# Fitting a minibinder to a peptidoglycan recognition protein

A binder that covers greasy side chains must also compensate any polar neighbours it cuts off from water. This site, on a peptidoglycan recognition protein family member from Enterobacterales, mixes both kinds: isoleucines, leucines and a phenylalanine lie among amides and charges.

Target sequence: MSELNQGKIEKINAIVLHRTNSSTKESALSSFKSGIGTHFLIDKNGDIYQTAGLSTYVYQIGFIQARCENDKACTSMDKKILNKINAQKHKSYSKIFEEIHEYEILKKYPIRYPYNGDAVGIEVVAKYHKNTKTWEASTNEQKKSVNKLVDILINIYELTNEDVYEHDKIGHKTAGEGKGLYITD

Starting binder: MSLKERFRKKRREVAEELEAAGSEDEFTSVIIKIIYDAVRTDPTSEEYKYYKELLDLVKEYLRKRRRR

Predicted structure:
Amino acid sequence: MSELNQGKIEKINAIVLHRTNSSTKESALSSFKSGIGTHFLIDKNGDIYQTAGLSTYVYQIGFIQARCENDKACTSMDKKILNKINAQKHKSYSKIFEEIHEYEILKKYPIRYPYNGDAVGIEVVAKYHKNTKTWEASTNEQKKSVNKLVDILINIYELTNEDVYEHDKIGHKTAGEGKGLYITD
Amino acid sequence: MSLKERFRKKRREVAEELEAAGSEDEFTSVIIKIIYDAVRTDPTSEEYKYYKELLDLVKEYLRKRRRR
Repeated sequence: MSELNQGKIEKINAIVLHRTNSSTKESALSSFKSGIGTHFLIDKNGDIYQTAGLSTYVYQIGFIQARCENDKACTSMDKKILNKINAQKHKSYSKIFEEIHEYEILKKYPIRYPYNGDAVGIEVVAKYHKNTKTWEASTNEQKKSVNKLVDILINIYELTNEDVYEHDKIGHKTAGEGKGLYITD
Repeated sequence: MSLKERFRKKRREVAEELEAAGSEDEFTSVIIKIIYDAVRTDPTSEEYKYYKELLDLVKEYLRKRRRR
């Protein structure tokens, strides 16, 4: 889908796992036409659709979190900069998130999380149920397809299981969006 | 044609396509075809062992392009 192509990806460092918040593949593909999506879409029956080329990056991840805060590994400089950004009481959360992101992308992967410029996105068709605050469970076919696709991408791009990320854990998304999609046995 | 001979021919064809690719888009289009064939194959099958060999070839060509 040409609507997703935002430019040339230089290096693939990571794979990021997403859920669509839609009940059908067709609804997800319609949303991708707005220019936000992933490289692959996995339907409920396990069918895999390529939605963007592997030479391009896509808008998938948004603003990333400061990895060093989550890992309790911030340097003195990290703490100084991140504390200054977070102390700005007059700015919206989205502006704070953007400033953290802009600082983080100056770092080399894996000191930072992956961002749109260095990750392949895989999206699984699943709906979020507000009433129960739960994501629709992956079908067995979806789990099988995610594992096969991720294992192949890990092999050819010489990644490890540590390079597979859940979107909600590295960005600002509904909790559990990426949870349980890739099984590392 | 035997399974082994079919895949030896396919391996040559893939190598030729990867060598002939003039752009990153052409190069990654060859890679994606192999990914699709592999994901549709039972990973416990003998056939999948040959797809693993094709994926190893793809990895070698990716390494070559990164060195440039």

Every binding verdict here, like every structure, comes from computation rather than measurement.

At the start, the binder's second helix lies across target Phe40, Ile48, Gln50 and Leu54, while its third meets target Ile152, Ile156 and Glu158. Each design mutates the reference, meaning the best binder so far.

## Val39Ala/Arg40Glu

Is binding tighter, looser or the same with Val39Ala/Arg40Glu? Looser, by prediction. On the binder's second helix, alanine keeps valine's backbone hydrogen bond to target Lys148 but loses its packing against target Ile48 and Lys148. That may explain the drop, although the charge reversal at binder position 40, which has no steady contact either way, could contribute.

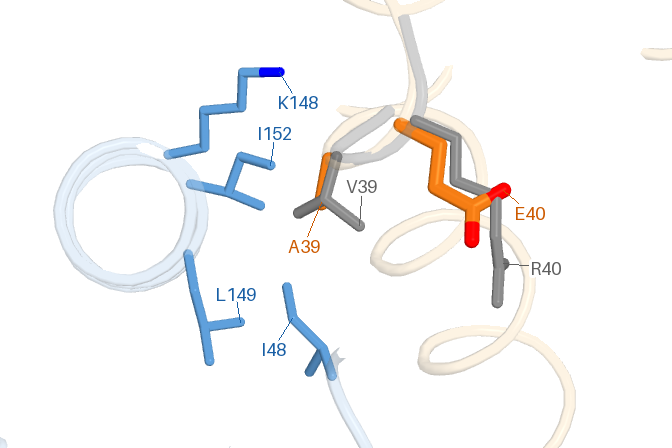
Val39Ala/Arg40Glu, old side chains gray and new orange, with target Ile48, Lys148, Leu149 and Ile152 in blue. Only one of the repeated predictions is pictured each time, with dashes for its possible hydrogen bonds; the text goes by what most predictions agree on, which may be fewer bonds.

## Glu24Pro/Arg63Asp

If we make Glu24Pro/Arg63Asp, do we lose affinity? Yes, predicted affinity falls sharply, and no reliable complex emerges. Binder Glu24 only grazes the target, but proline may disturb its helix. Binder Arg63 forms a salt bridge with target Glu158, which aspartate would probably repel.

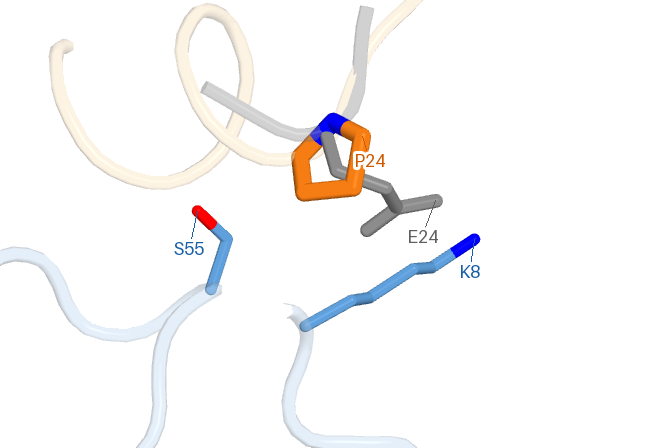
Glu24Pro, overlaid on the reference pose, near target Lys8 and Ser55.

## Val39Phe/Leu62Phe/Arg66His

What's the verdict on Val39Phe/Leu62Phe/Arg66His? Unfavorable: much weaker predicted binding, with the binder's placement uncertain. Phenylalanines may be too bulky where valine meets target Ile48 and leucine meets target Ile156 and Tyr157. Histidine is also unlikely to preserve arginine's salt bridge to target Glu158.

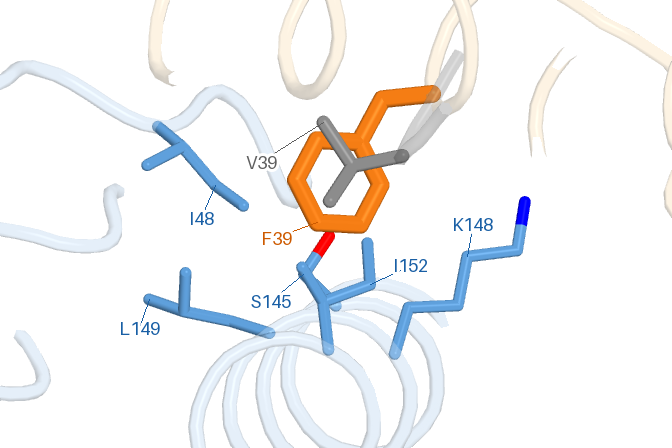
Val39Phe beside target Ile48, Lys148, Leu149 and Ile152.

## Ile31Tyr/Ile32Lys

Does Ile31Tyr/Ile32Lys tighten or loosen the modelled complex? It loosens it greatly, leaving no trustworthy pose. In the reference, binder Ile32 rests on target Phe40, Gln50 and Leu54, while its neighbour makes only light contact. A positive charge may suit that patch poorly, or tyrosine may crowd the interface.

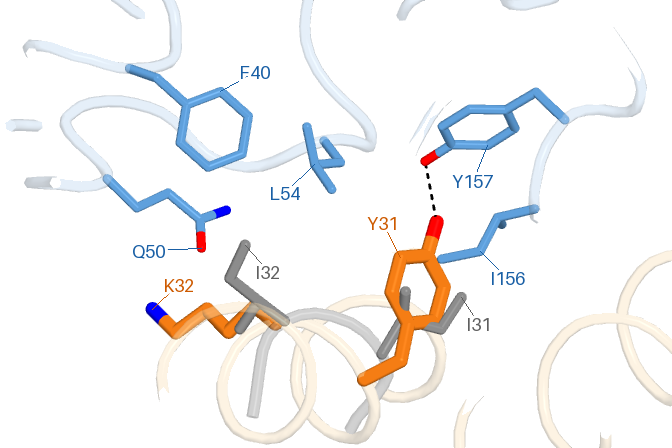
Ile31Tyr/Ile32Lys with target Phe40, Gln50, Leu54 and Ile156.

## Ile31Gln/Ile32Lys/Leu55Val

Does Ile31Gln/Ile32Lys/Leu55Val affect binding? It seems to: predicted binding weakens severely, and the pose is unresolved. Lysine's recurrence makes it a suspect, but glutamine adds polarity too, and valine shortens a side chain that leans on target Ile152 and Ile156.

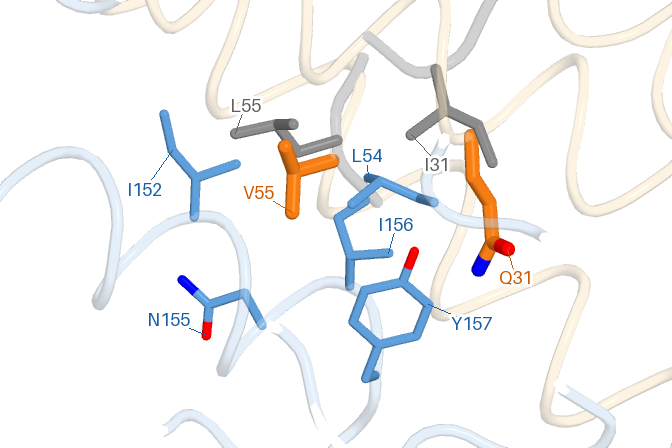
Ile31Gln/Leu55Val near target Leu54, Ile152 and Ile156.

## Val39Leu

After Val39Leu, does the binder hold on more or less avidly? Apparently neither; predicted binding looks unchanged. Leucine keeps valine's contacts and reaches target Leu149 and Ile152, while binder Thr41 gains a backbone hydrogen bond to target Lys148. The added contacts bring no clear benefit, so the starting binder remains the reference.

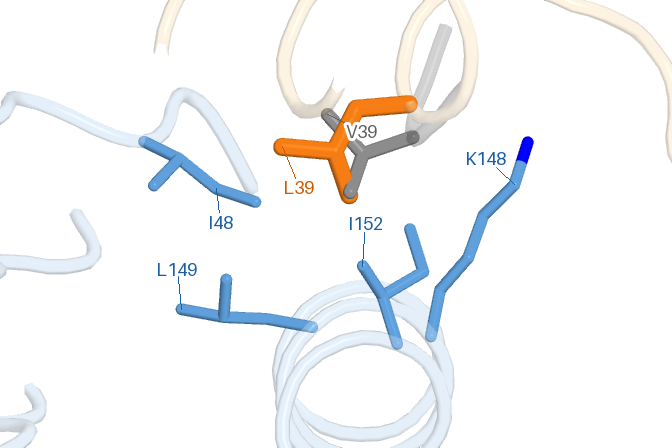
Val39Leu among target Ile48, Lys148, Leu149 and Ile152.

## Ile35Gln/Leu55Gly

Tighter, looser or the same with Ile35Gln/Leu55Gly? Far looser in the prediction, with no dependable pose. Both original side chains press against target Ile152 and Ile156. Making one polar while removing the other plausibly strips too much nonpolar cover from that target helix.

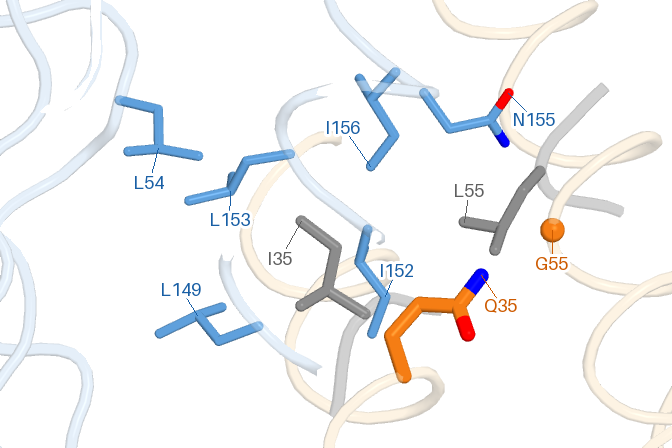
Ile35Gln/Leu55Gly beside target Ile152, Leu153 and Ile156.

## Ile32Glu

Does Ile32Glu cost us affinity? No, predicted affinity rises, and this design becomes the reference. Glutamate gives up isoleucine's contact with target Phe40 but still packs against target Gln50 and Leu54, now hydrogen bonding to the former and to the latter's backbone. Satisfying these polar groups probably repays the cost of bringing a charge into the interface. Nearby, binder Arg40 gains a hydrogen bond to target Ile48's backbone, while binder Tyr36 loses its contacts.

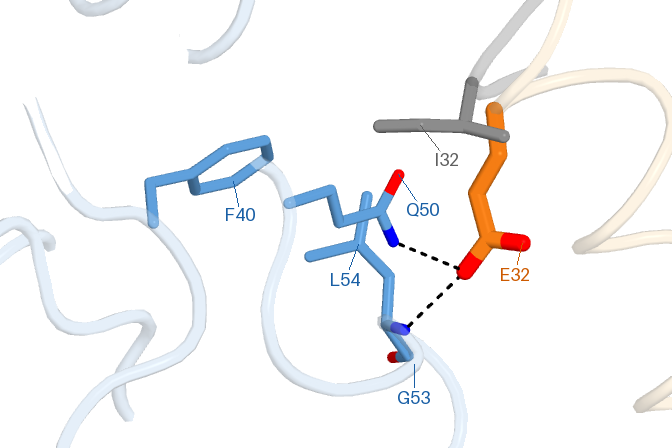
Ile32Glu with target Phe40, Gln50, Gly53 and Leu54.

## Gly22Lys/Asp56Arg

What's the verdict on Gly22Lys/Asp56Arg? Indifferent: no real predicted change, so the reference stands. Binder loop position 22 has no lasting contact either way, and position 56 loses only a glancing touch on target Asn155.

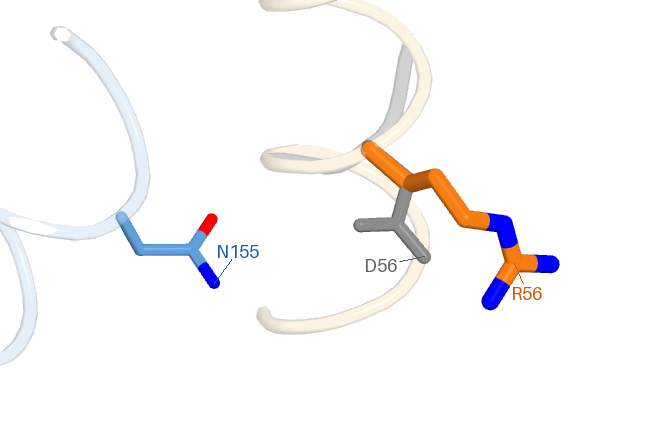
Asp56Arg near target Asn155.

## Leu55Gly/Lys59Asn

Does Leu55Gly/Lys59Asn tighten or loosen the modelled complex? It tightens it, and both third-helix mutations join the reference. Glycine surrenders leucine's packing against target Ile152 and Ile156. Asparagine trades lysine's contacts with target Asn155, Ile156 and Glu158 for a hydrogen bond to that isoleucine's backbone.

Elsewhere, binder Ile35 reaches target Phe40, and binder Thr41 and Tyr48 hydrogen bond to target Lys148 and Asp151 respectively. Smaller side chains may let the binder settle differently, though neither mutation can claim the gain alone.

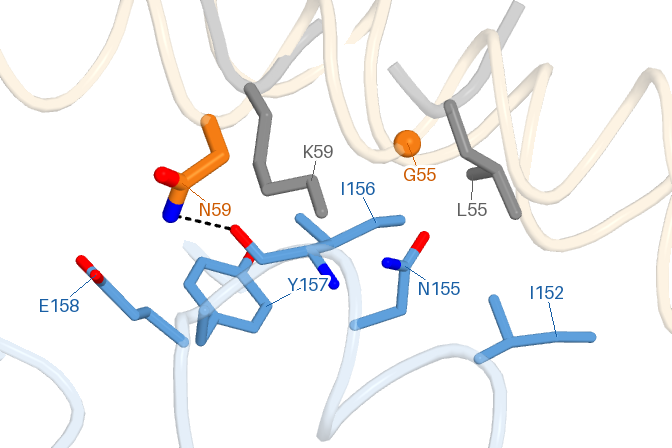
Leu55Gly/Lys59Asn with target Ile152, Asn155, Ile156 and Glu158.

## Thr28Asn/Ile35Val/Pro43Leu

Does Thr28Asn/Ile35Val/Pro43Leu alter binding? It seems to: predicted binding is far weaker, without a convincing complex. Three packing sites change together: threonine on target Leu54 and Ser55, isoleucine on target Phe40 and Ile156, and the loop proline on target Lys148. Their effects cannot be separated here.

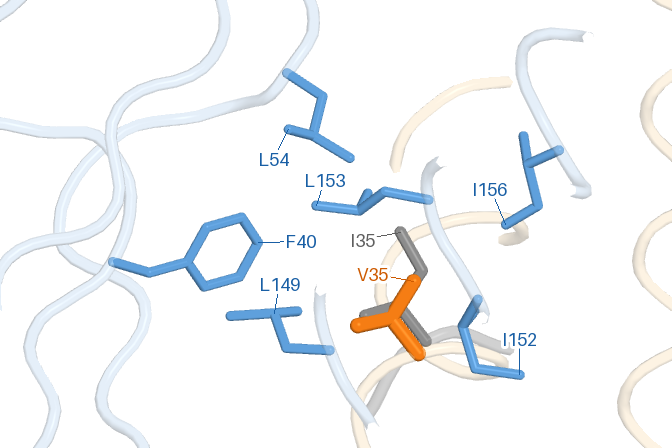
Ile35Val among target Phe40, Ile152 and Ile156.

## Tyr36Met/Thr41Ala

Is binding more or less avid after Tyr36Met/Thr41Ala? Apparently neither in the model, so neither mutation is kept. Methionine reaches target Ile48 where tyrosine is disengaged, and alanine retains threonine's backbone hydrogen bond to target Lys148. Binder Arg40 loses its bond to target Ile48, perhaps offsetting the new packing.

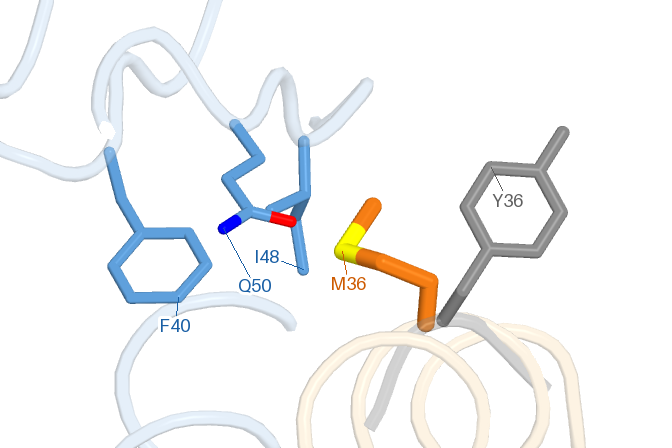
Tyr36Met beside target Phe40, Ile48 and Gln50.

## Ile35Val/Val58Thr/Arg66Leu

Tighter, looser or the same with Ile35Val/Val58Thr/Arg66Leu? About the same, by prediction, and the reference stays. Binder Val35 still meets target Phe40 but exchanges target Ile156 for Ile152, while binder position 58 remains marginal. Leucine removes a positive charge near target Lys11, with no net benefit in this combination.

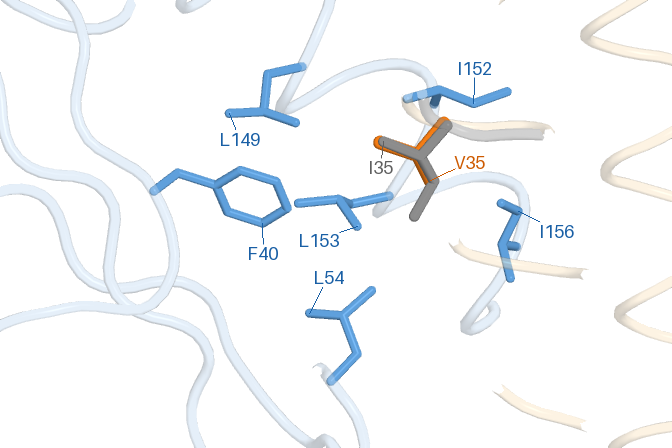
Ile35Val with target Phe40, Leu54, Ile152 and Ile156.

## Val39His/Lys52Leu/Arg63Phe

If we make Val39His/Lys52Leu/Arg63Phe, do we lose affinity? Yes, predicted affinity plunges, and the binder cannot be placed reliably. Histidine puts a polar ring where valine nestles among target Ile48, Leu149 and Ile152. The other mutations remove salt bridges to target Asp151 and Glu158. Any of these could hurt.

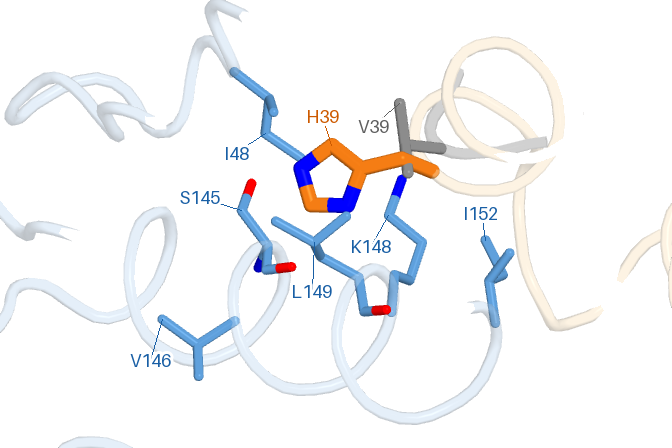
Val39His, overlaid on the reference pose, near target Ile48, Lys148, Leu149 and Ile152.

## Tyr36Met/Asp56Arg/Arg63Lys

What's the verdict on Tyr36Met/Asp56Arg/Arg63Lys? Favorable: stronger predicted binding, and all three enter the reference. Methionine adds packing against target Ile48, arginine gives up aspartate's hydrogen bond to target Asn155, and lysine preserves the salt bridge to target Glu158. Binder Lys52 gains a backbone hydrogen bond to target Asn155, and binder Asn59 now rests against target Ile156. The first two mutations appear in earlier neutral designs, so the gain may depend on the lysine or on the combination.

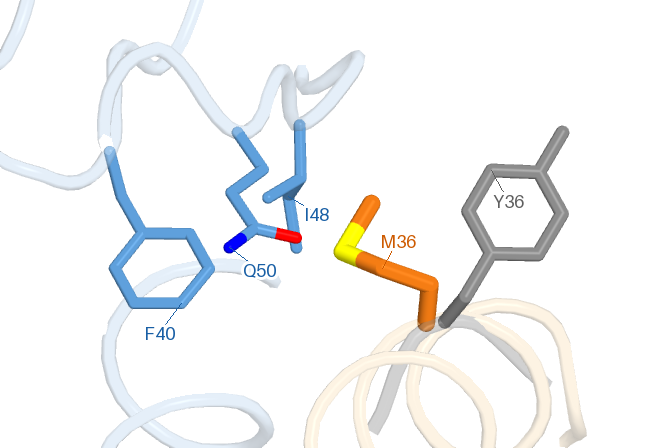
Tyr36Met with target Phe40, Ile48 and Gln50.

## Glu32Ile/Val39Leu/Lys63Arg

Does Glu32Ile/Val39Leu/Lys63Arg tighten or loosen the modelled complex? It loosens it. Leucine and arginine preserve their predecessors' contacts, but isoleucine cannot make glutamate's hydrogen bonds to target Gln50 and Leu54. Binder Ile35 and Met36 also lose packing. Given the earlier gain from Ile32Glu alone, its reversal is the likeliest cause.

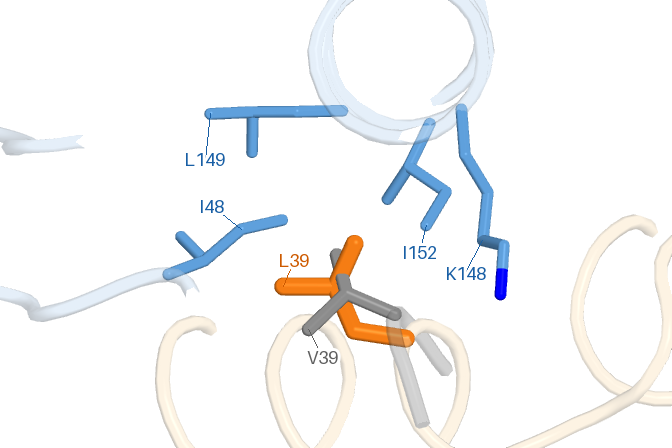
Val39Leu beside target Ile48, Lys148, Leu149 and Ile152.

## Tyr48Leu

Does Tyr48Leu affect binding? It seems to: predicted binding weakens dramatically. This tyrosine on the binder's third helix lies against target Lys148 and Ile152 and hydrogen bonds to target Asp151. Leucine touches target Asp151 and Ile152 but cannot supply that bond, and distant binder Asp25 loses its hydrogen bond to target Ser55. The ring and hydroxyl may help seat the whole binder.

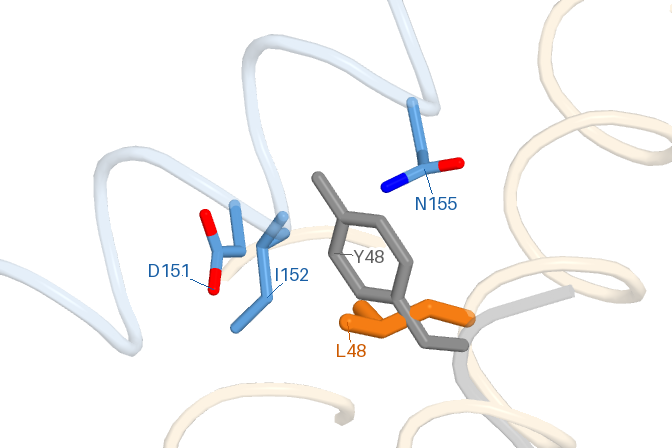
Tyr48Leu, with the reference overlaid on the new pose, near target Asp151, Ile152 and Asn155.

## What this target wants

The best design carries Ile32Glu/Tyr36Met/Leu55Gly/Asp56Arg/Lys59Asn/Arg63Lys. It is predicted to bind far better than the start, with a confidently modelled interface.

Final binder: MSLKERFRKKRREVAEELEAAGSEDEFTSVIEKIIMDAVRTDPTSEEYKYYKELGRLVNEYLKKRRRR

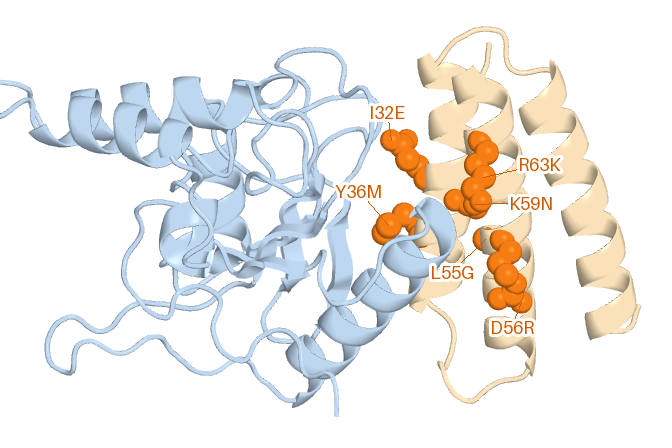
The final complex, target pale blue and binder pale orange, with mutated side chains as orange spheres.

The predictions favor nonpolar packing supported by well-placed hydrogen bonds. Single mutations make the clearest case for glutamate at binder position 32, facing target Gln50 and Leu54, and tyrosine at binder position 48, facing target Asp151. The binder's core suits medium aliphatic side chains: isoleucine or valine at 35, and valine or leucine at 39.

Combined mutations more tentatively support binder Met36, Gly55 paired with Asn59, and positive charges at 52 and 63 opposite target Asp151 and Glu158. They argue against giving the binder lysine at 32, glutamine at 35, alanine or rings at 39, or a residue at 63 that cannot form the salt bridge.